An antibody Fv against an ENTH domain-containing protein

The starting design was an antibody Fv modelled against a mostly helical patch of an ENTH domain-containing protein from Rotaria. Nothing was measured in a lab; all structures and outcomes were computed.

Target sequence: MSVNKNRSSTVYLNQLITNIPLRQKIADQNDRDKFEWNQWQSATKAINNVEVSPKEKHVRNLILGTFRLEGSRLFWSMMIRINIESHPVIGWKFCYIIHRLLRDGHKNVGLN

Starting design: VH: QVQLTESGPGLVAPSQSLSITCTVSGFSLTNFDVHWVRQPPGKGLEWLVVIQFLGGKHYNSALKSRLSISKDNSKSQVFLKMNSLQTDDTAMYYCARMFPQNYWGQGTTLTVSS VL: DIELTQSPATLSVTPGDSVSLSCRASQSVGSNLHWYQQKSHESPRLLIKYATSLMSGIPSRFSGSGSGTDFTLSINSVETEDFGMYFCQQDYSMVVTFGGGTKLEIK

In silico complex, binder last:
Amino acid sequence: MSVNKNRSSTVYLNQLITNIPLRQKIADQNDRDKFEWNQWQSATKAINNVEVSPKEKHVRNLILGTFRLEGSRLFWSMMIRINIESHPVIGWKFCYIIHRLLRDGHKNVGLN
Amino acid sequence: QVQLTESGPGLVAPSQSLSITCTVSGFSLTNFDVHWVRQPPGKGLEWLVVIQFLGGKHYNSALKSRLSISKDNSKSQVFLKMNSLQTDDTAMYYCARMFPQNYWGQGTTLTVSS
Amino acid sequence: DIELTQSPATLSVTPGDSVSLSCRASQSVGSNLHWYQQKSHESPRLLIKYATSLMSGIPSRFSGSGSGTDFTLSINSVETEDFGMYFCQQDYSMVVTFGGGTKLEIK
């Protein structure tokens, strides 16, 4: 698809600000911060002590995050902060999410 | 706007206990960990303790026997207690949120002196 | 706990010089190594996250490199506002440690 226009939020952001290398660099840093924030939001909402299954939108967002980073490094950084041993429901949700990341996520999730 | 603000007694006598409070705004303690870090005058940063958003706690191993941490999610407050204070506990005490984005309070000075 | 050793303890330079600050970990921390700047009477300010990622608003003259146990903070063409303390910090686990710091001062 050599000439297809990119419809991503990155393309939209570039259209809203002037295409100057410094401003584009600042926009890229803000996009990375927003990505990590959104991943954290999904992680805390998917893995908690509430006795309902994780919402698919949060699971899917975590899966997509492994493709953006080509791996699971951010996911593991988030998991060390969740203390998954504190409650059985949290433990079960963690195992479920790992299962989904291994099946549906980026191939590098299984490495390391 | 994310803010952390420390408050404490300022001056405490040796052998007594420190109690300092971190009040946070712009985020919920149910979603983020909060750390305590201190800095003696003219010296480096020394990490003390973290309380995880789900209640897990981890301590600097050298200080663990003297430290306790707790929080009140509804009041947006984190509480640090340190027992058996000595003069070398004199420092600036900071609370910070280090993940996913990094925010520090302005710090509160504790002086341990007779 | 993972020990971080920073060197040199003090680095005296003239504005315009380029410098490198070293941080060594007692065991591998992967890329979980972060760099802070602290000026007199201020709270620490995060400069670089995950060894190499420059934080928003930090000048491009700052850069970070390394992984595992050996890490470097580089400042290309030091400016007068860069003088102060620099600390490395690791969070490979929930137990955090800081390096002892490097003071960057005017020669």

Heavy and light chain residues carry the prefixes H: and L:, target residues carry none, and numbering runs sequentially along each chain.

The heavy chain covered a hydrophobic surface. H:F32 and H:P100 lay against W37 and W40, H:F53 against W40, T44 and I82, and H:F99 against W40, L74, M78 and R81. The H:N31 backbone hydrogen-bonded to W40, and H:Q52 to the backbone of R81. On the light chain, L:K49 formed a salt bridge with E36 and L:D91 with R81. L:M94 rested on I80 and R81, while L:S56 met Q29 and hydrogen-bonded to N30.

The first mutant was L:K49Y, and judged against the starting design, its predicted hold on the target was far looser. The framework lysine had paired with E36, and with tyrosine there the Fv could not be placed reliably. A neutral ring cannot replace that charge pairing, which probably explained the loss, though its bulk may have contributed. The lysine stayed.

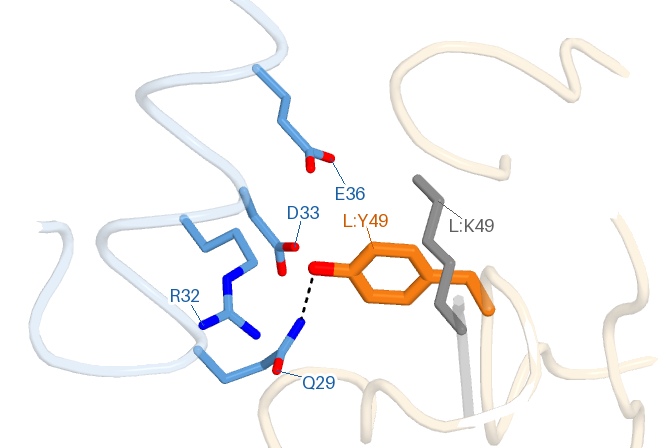
L:K49Y near Q29, R32, D33 and E36, with the old side chain gray, the new one orange and target residues blue. In every panel, a dashed line is a polar contact in that particular model; the text goes by what most predictions agree on, which may be fewer bonds.

Once H:F32M was in the sequence, predicted affinity was higher, and this mutant became the running best. Methionine lay against W37 and W40 just as phenylalanine had, so the contacts alone did not explain the gain. A flexible hydrophobic side chain may have fitted the tryptophans more comfortably in this setting.

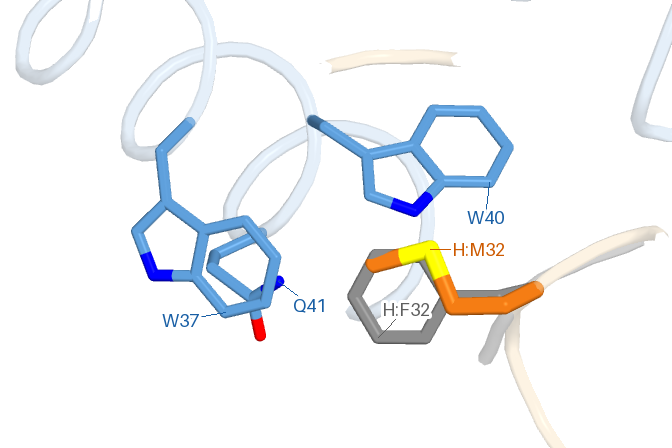
H:F32M beside target residues W37, W40 and Q41.

The predicted binding outcome for H:F99R + L:S31D, compared with the running best, was a large loss. H:F99 had sat among W40, L74, M78 and R81, whereas L:S31 had only grazed R73. No dependable pose emerged. I suspect the arginine, which brought a positive charge to a greasy site beside R81, but the substitutions were not tested separately.

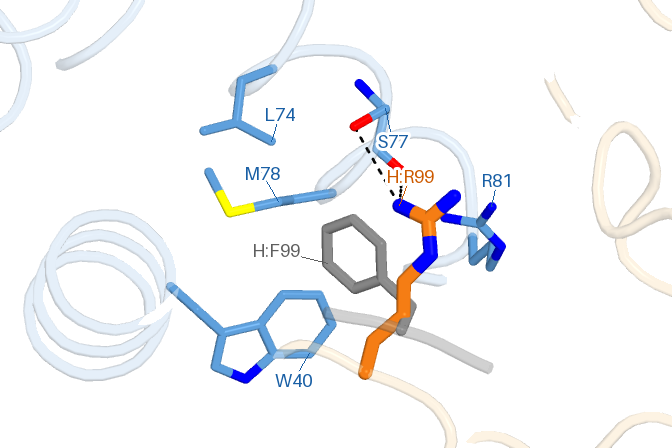
H:F99R among target residues W40, L74, M78 and R81.

Judged against the running best, the H:L54P mutant's modelled hold was far looser. The leucine, in CDR-H2, had leaned on I82, and the proline version found no convincing placement. Proline shortens the side chain and restricts the backbone, so it may also have disturbed neighbouring H:Q52 and H:F53.

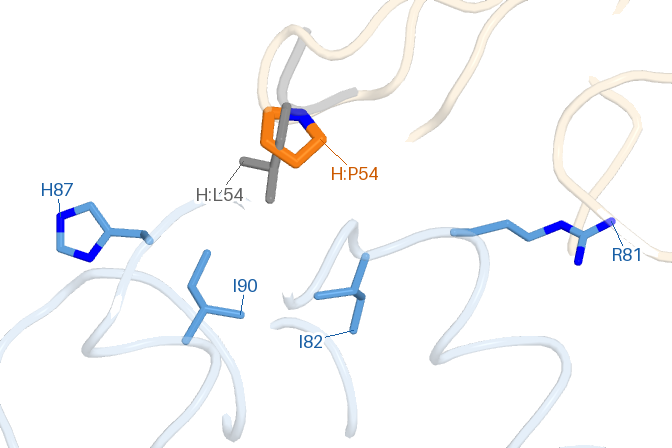
H:L54P with target residues R81, I82, H87 and I90.

With L:S31Y in the sequence, expected affinity was essentially unchanged, and the substitution was not kept. The CDR-L1 serine had brushed R73, and the tyrosine made no lasting contact. Elsewhere, L:S56 slipped off Q29. This edge of the interface apparently had room for a ring but little to offer it.

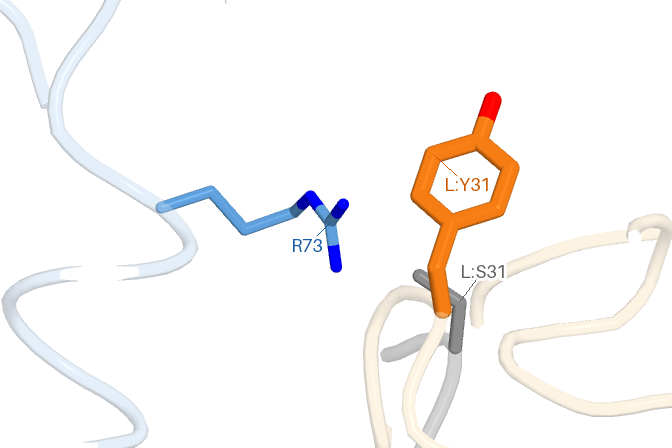
L:S31Y and target residue R73.

For L:N32W, the computed binding outcome against the running best was a large loss. This CDR-L1 asparagine had no persistent contact with the target, so no lost interaction accounted for the result. Tryptophan may have been too bulky for the space, but without a trustworthy pose for the mutant, that remained a guess.

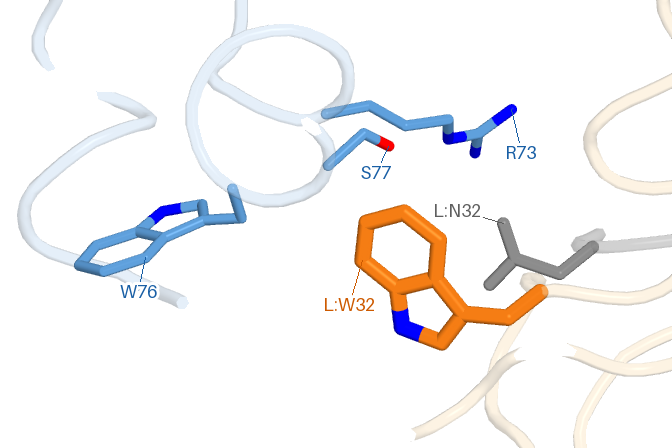
L:N32W with target residues R73, W76 and S77.

The H:F99M + L:N32S mutant had a far looser predicted hold than the running best. It gave up the ring that had lain against W40, L74, M78 and R81, along with an asparagine that had no regular target partner, and its placement was uncertain. Methionine may have lacked the broad, flat surface this site needed. However, both positions had figured in earlier losses, and either substitution could have been responsible.

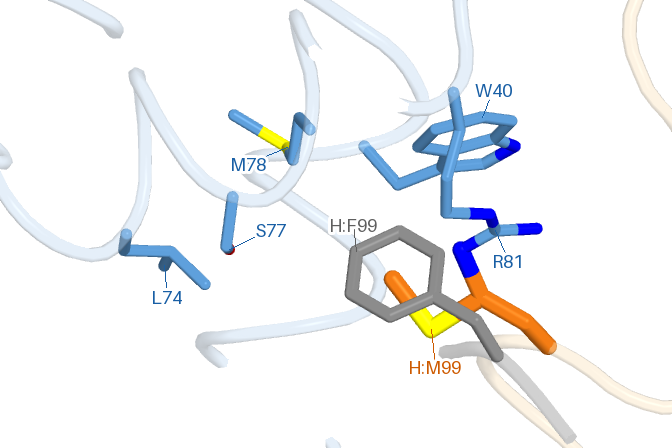
H:F99M among target residues W40, L74, M78 and R81.

Once H:N31I + L:M94Y was introduced, predicted affinity was lower than for the running best. H:I31 kept the hydrogen bond to W40, as a backbone interaction can. In CDR-L3, L:Y94 still met I80 but lacked methionine's contact with R81, and the bond from L:S56 to N30 also disappeared. Those losses may have mattered, though neither substitution could be singled out.

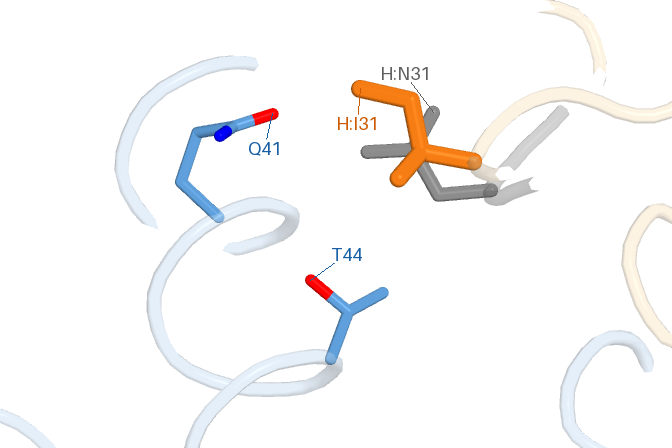
H:N31I beside target residues Q41 and T44.

The modelled binding outcome for L:Y50A, relative to the running best, was a large loss. The CDR-L2 tyrosine had rested against R73, and the alanine mutant could not be positioned with confidence. Aromatic rings pair well with arginine side chains, and cutting this one back to a methyl probably removed support next to the L:K49 salt bridge.

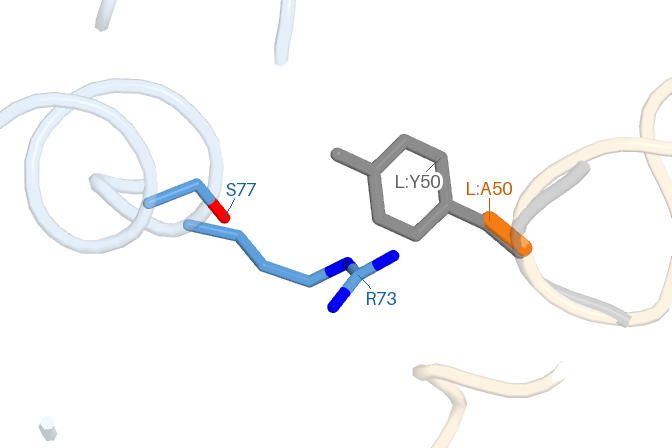
L:Y50A laid onto the earlier design's pose, with target residues R73 and S77.

Set against the running best, the L:L54I mutant's predicted hold was neither firmer nor looser. The backbone at this CDR-L2 position had hydrogen-bonded to Q29 and R32, whereas isoleucine only skimmed them. Those bonds therefore seemed to contribute little. The running best still carried H:F32M alone.

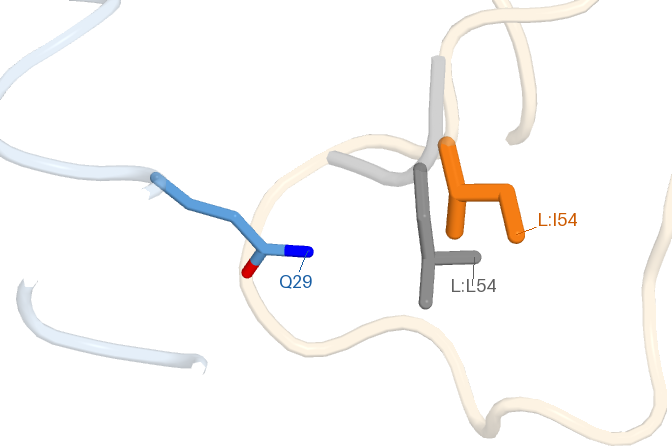
L:L54I beside target residue Q29.

With H:Q101G in place, computed affinity was higher, and the substitution joined the running best. The CDR-H3 glutamine had hydrogen-bonded to the backbone of the target's D33, while glycine used its own backbone to bond to E36. H:F99 and H:P100 now also lay against E36, and L:Y50 gained a hydrogen bond to it. Removing the side chain apparently let the loop and its neighbours close around this glutamate.

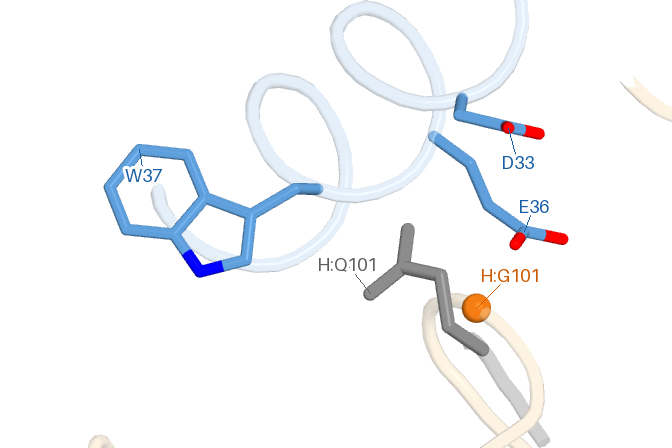
H:Q101G with target residues D33, E36 and W37.

For H:D33N + L:Y92A, the predicted binding outcome against the new running best was a gain, and both were carried forward. The CDR-H1 aspartate had only grazed R81, but asparagine hydrogen-bonded to its backbone. An amide can donate to a backbone carbonyl, which a charged carboxylate cannot. In CDR-L3, alanine brushed I80 as lightly as tyrosine had. The new bond was a plausible explanation, but no mutant separated it from the removal of the ring.

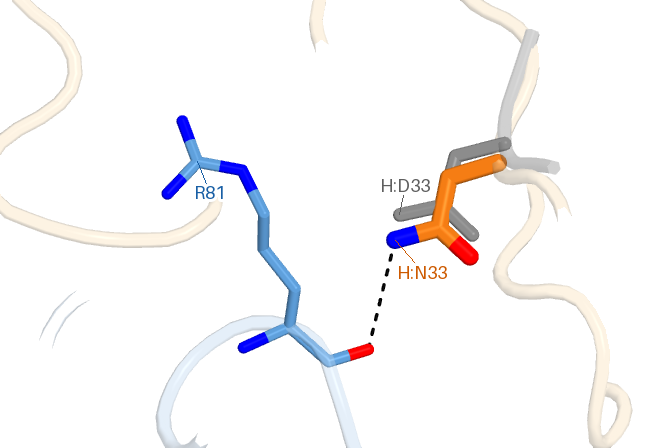
H:D33N beside target residue R81.

The L:S93T mutant's expected hold was about as firm as that of the running best, which stayed as it was. Serine and threonine both made only glancing contact with I80, so the extra methyl in CDR-L3 seemed to find nothing useful to do.

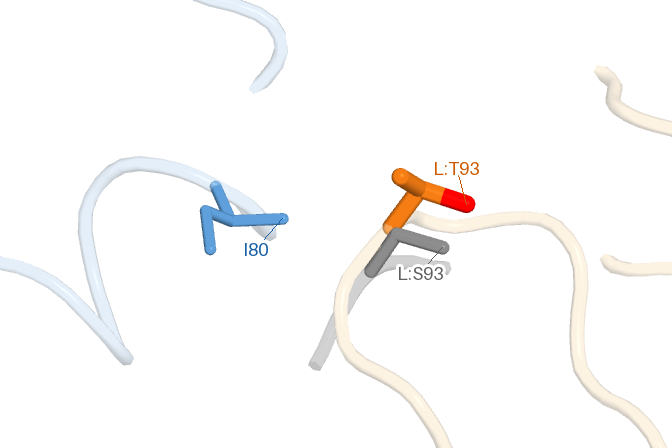
L:S93T beside target residue I80.

Once L:M94P was in the sequence, predicted affinity was much the same, and methionine was retained. It had rested on I80 and R81, while proline scarcely reached I80. Meanwhile, H:Q52 moved its hydrogen bond from the backbone of R81 to that of I80. Contact between L:M94 and R81 thus looked dispensable, at least in this background.

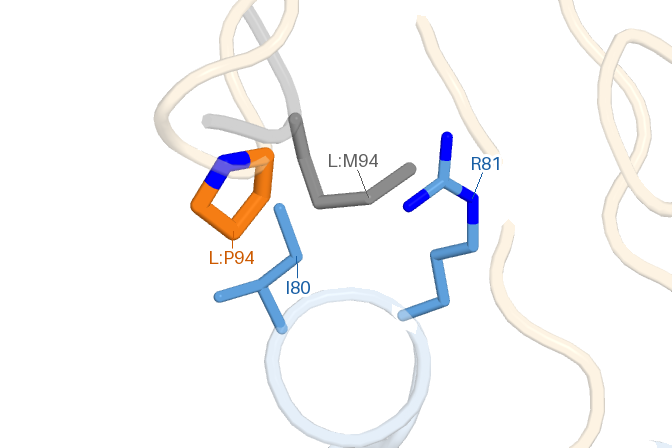
L:M94P with target residues I80 and R81.

The computed binding outcome for H:M32F + H:F53L, compared with the running best, was a wash, and neither was kept. H:M32 by then met only W40, and the restored phenylalanine reached W37 too. H:L53 kept W40 and I82 but lost T44. H:Q52 gained a bond to the I80 backbone, while H:G101 lost its bond to E36 and L:S56 left Q29. These changes may have offset one another.

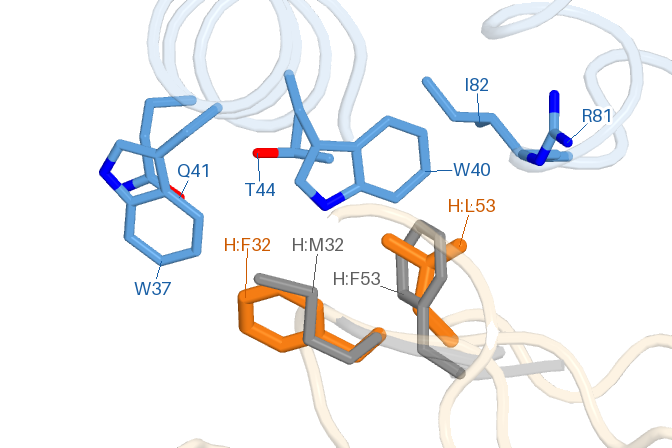
H:M32F + H:F53L with target residues W37, W40, T44 and I82.

The best design overall carried H:F32M + H:D33N + H:Q101G + L:Y92A. Its interface was confidently modelled, and its predicted binding was far better than that of the start.

Final design: VH: QVQLTESGPGLVAPSQSLSITCTVSGFSLTNMNVHWVRQPPGKGLEWLVVIQFLGGKHYNSALKSRLSISKDNSKSQVFLKMNSLQTDDTAMYYCARMFPGNYWGQGTTLTVSS VL: DIELTQSPATLSVTPGDSVSLSCRASQSVGSNLHWYQQKSHESPRLLIKYATSLMSGIPSRFSGSGSGTDFTLSINSVETEDFGMYFCQQDASMVVTFGGGTKLEIK

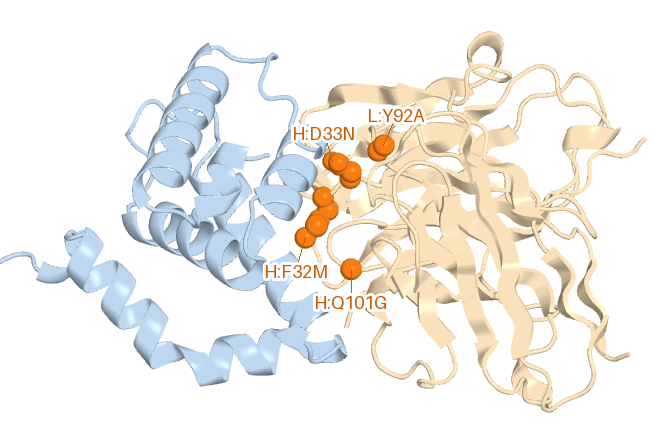
The whole final complex, with the target pale blue, the binder pale orange and side chains that differ from the start as orange spheres.

Taken together, the predictions favored a binder that covered the hydrophobic surface around W40 and supplied polar partners for E36 and R81. The cover came from phenylalanine at H:99, proline at H:100 and hydrophobic side chains at H:32 and H:53, with methionine preferred at H:32 when changed alone. E36 was best served by a positive charge at L:49, tyrosine at L:50 and glycine at H:101. R81 took an acidic partner at L:91, and its backbone took amides at H:52 and H:33, the latter introduced together with alanine at L:92.

The predictions argued against trading L:K49 for a neutral ring, trimming L:Y50, or placing proline at H:54 or tryptophan at L:32. Replacing H:F99 also looked risky, though it was only tried alongside other substitutions, and H:N31I + L:M94Y was disfavored as a pair. Conservative changes at L:54 and L:93, tyrosine at L:31 and proline at L:94 were tolerated but offered no predicted gain.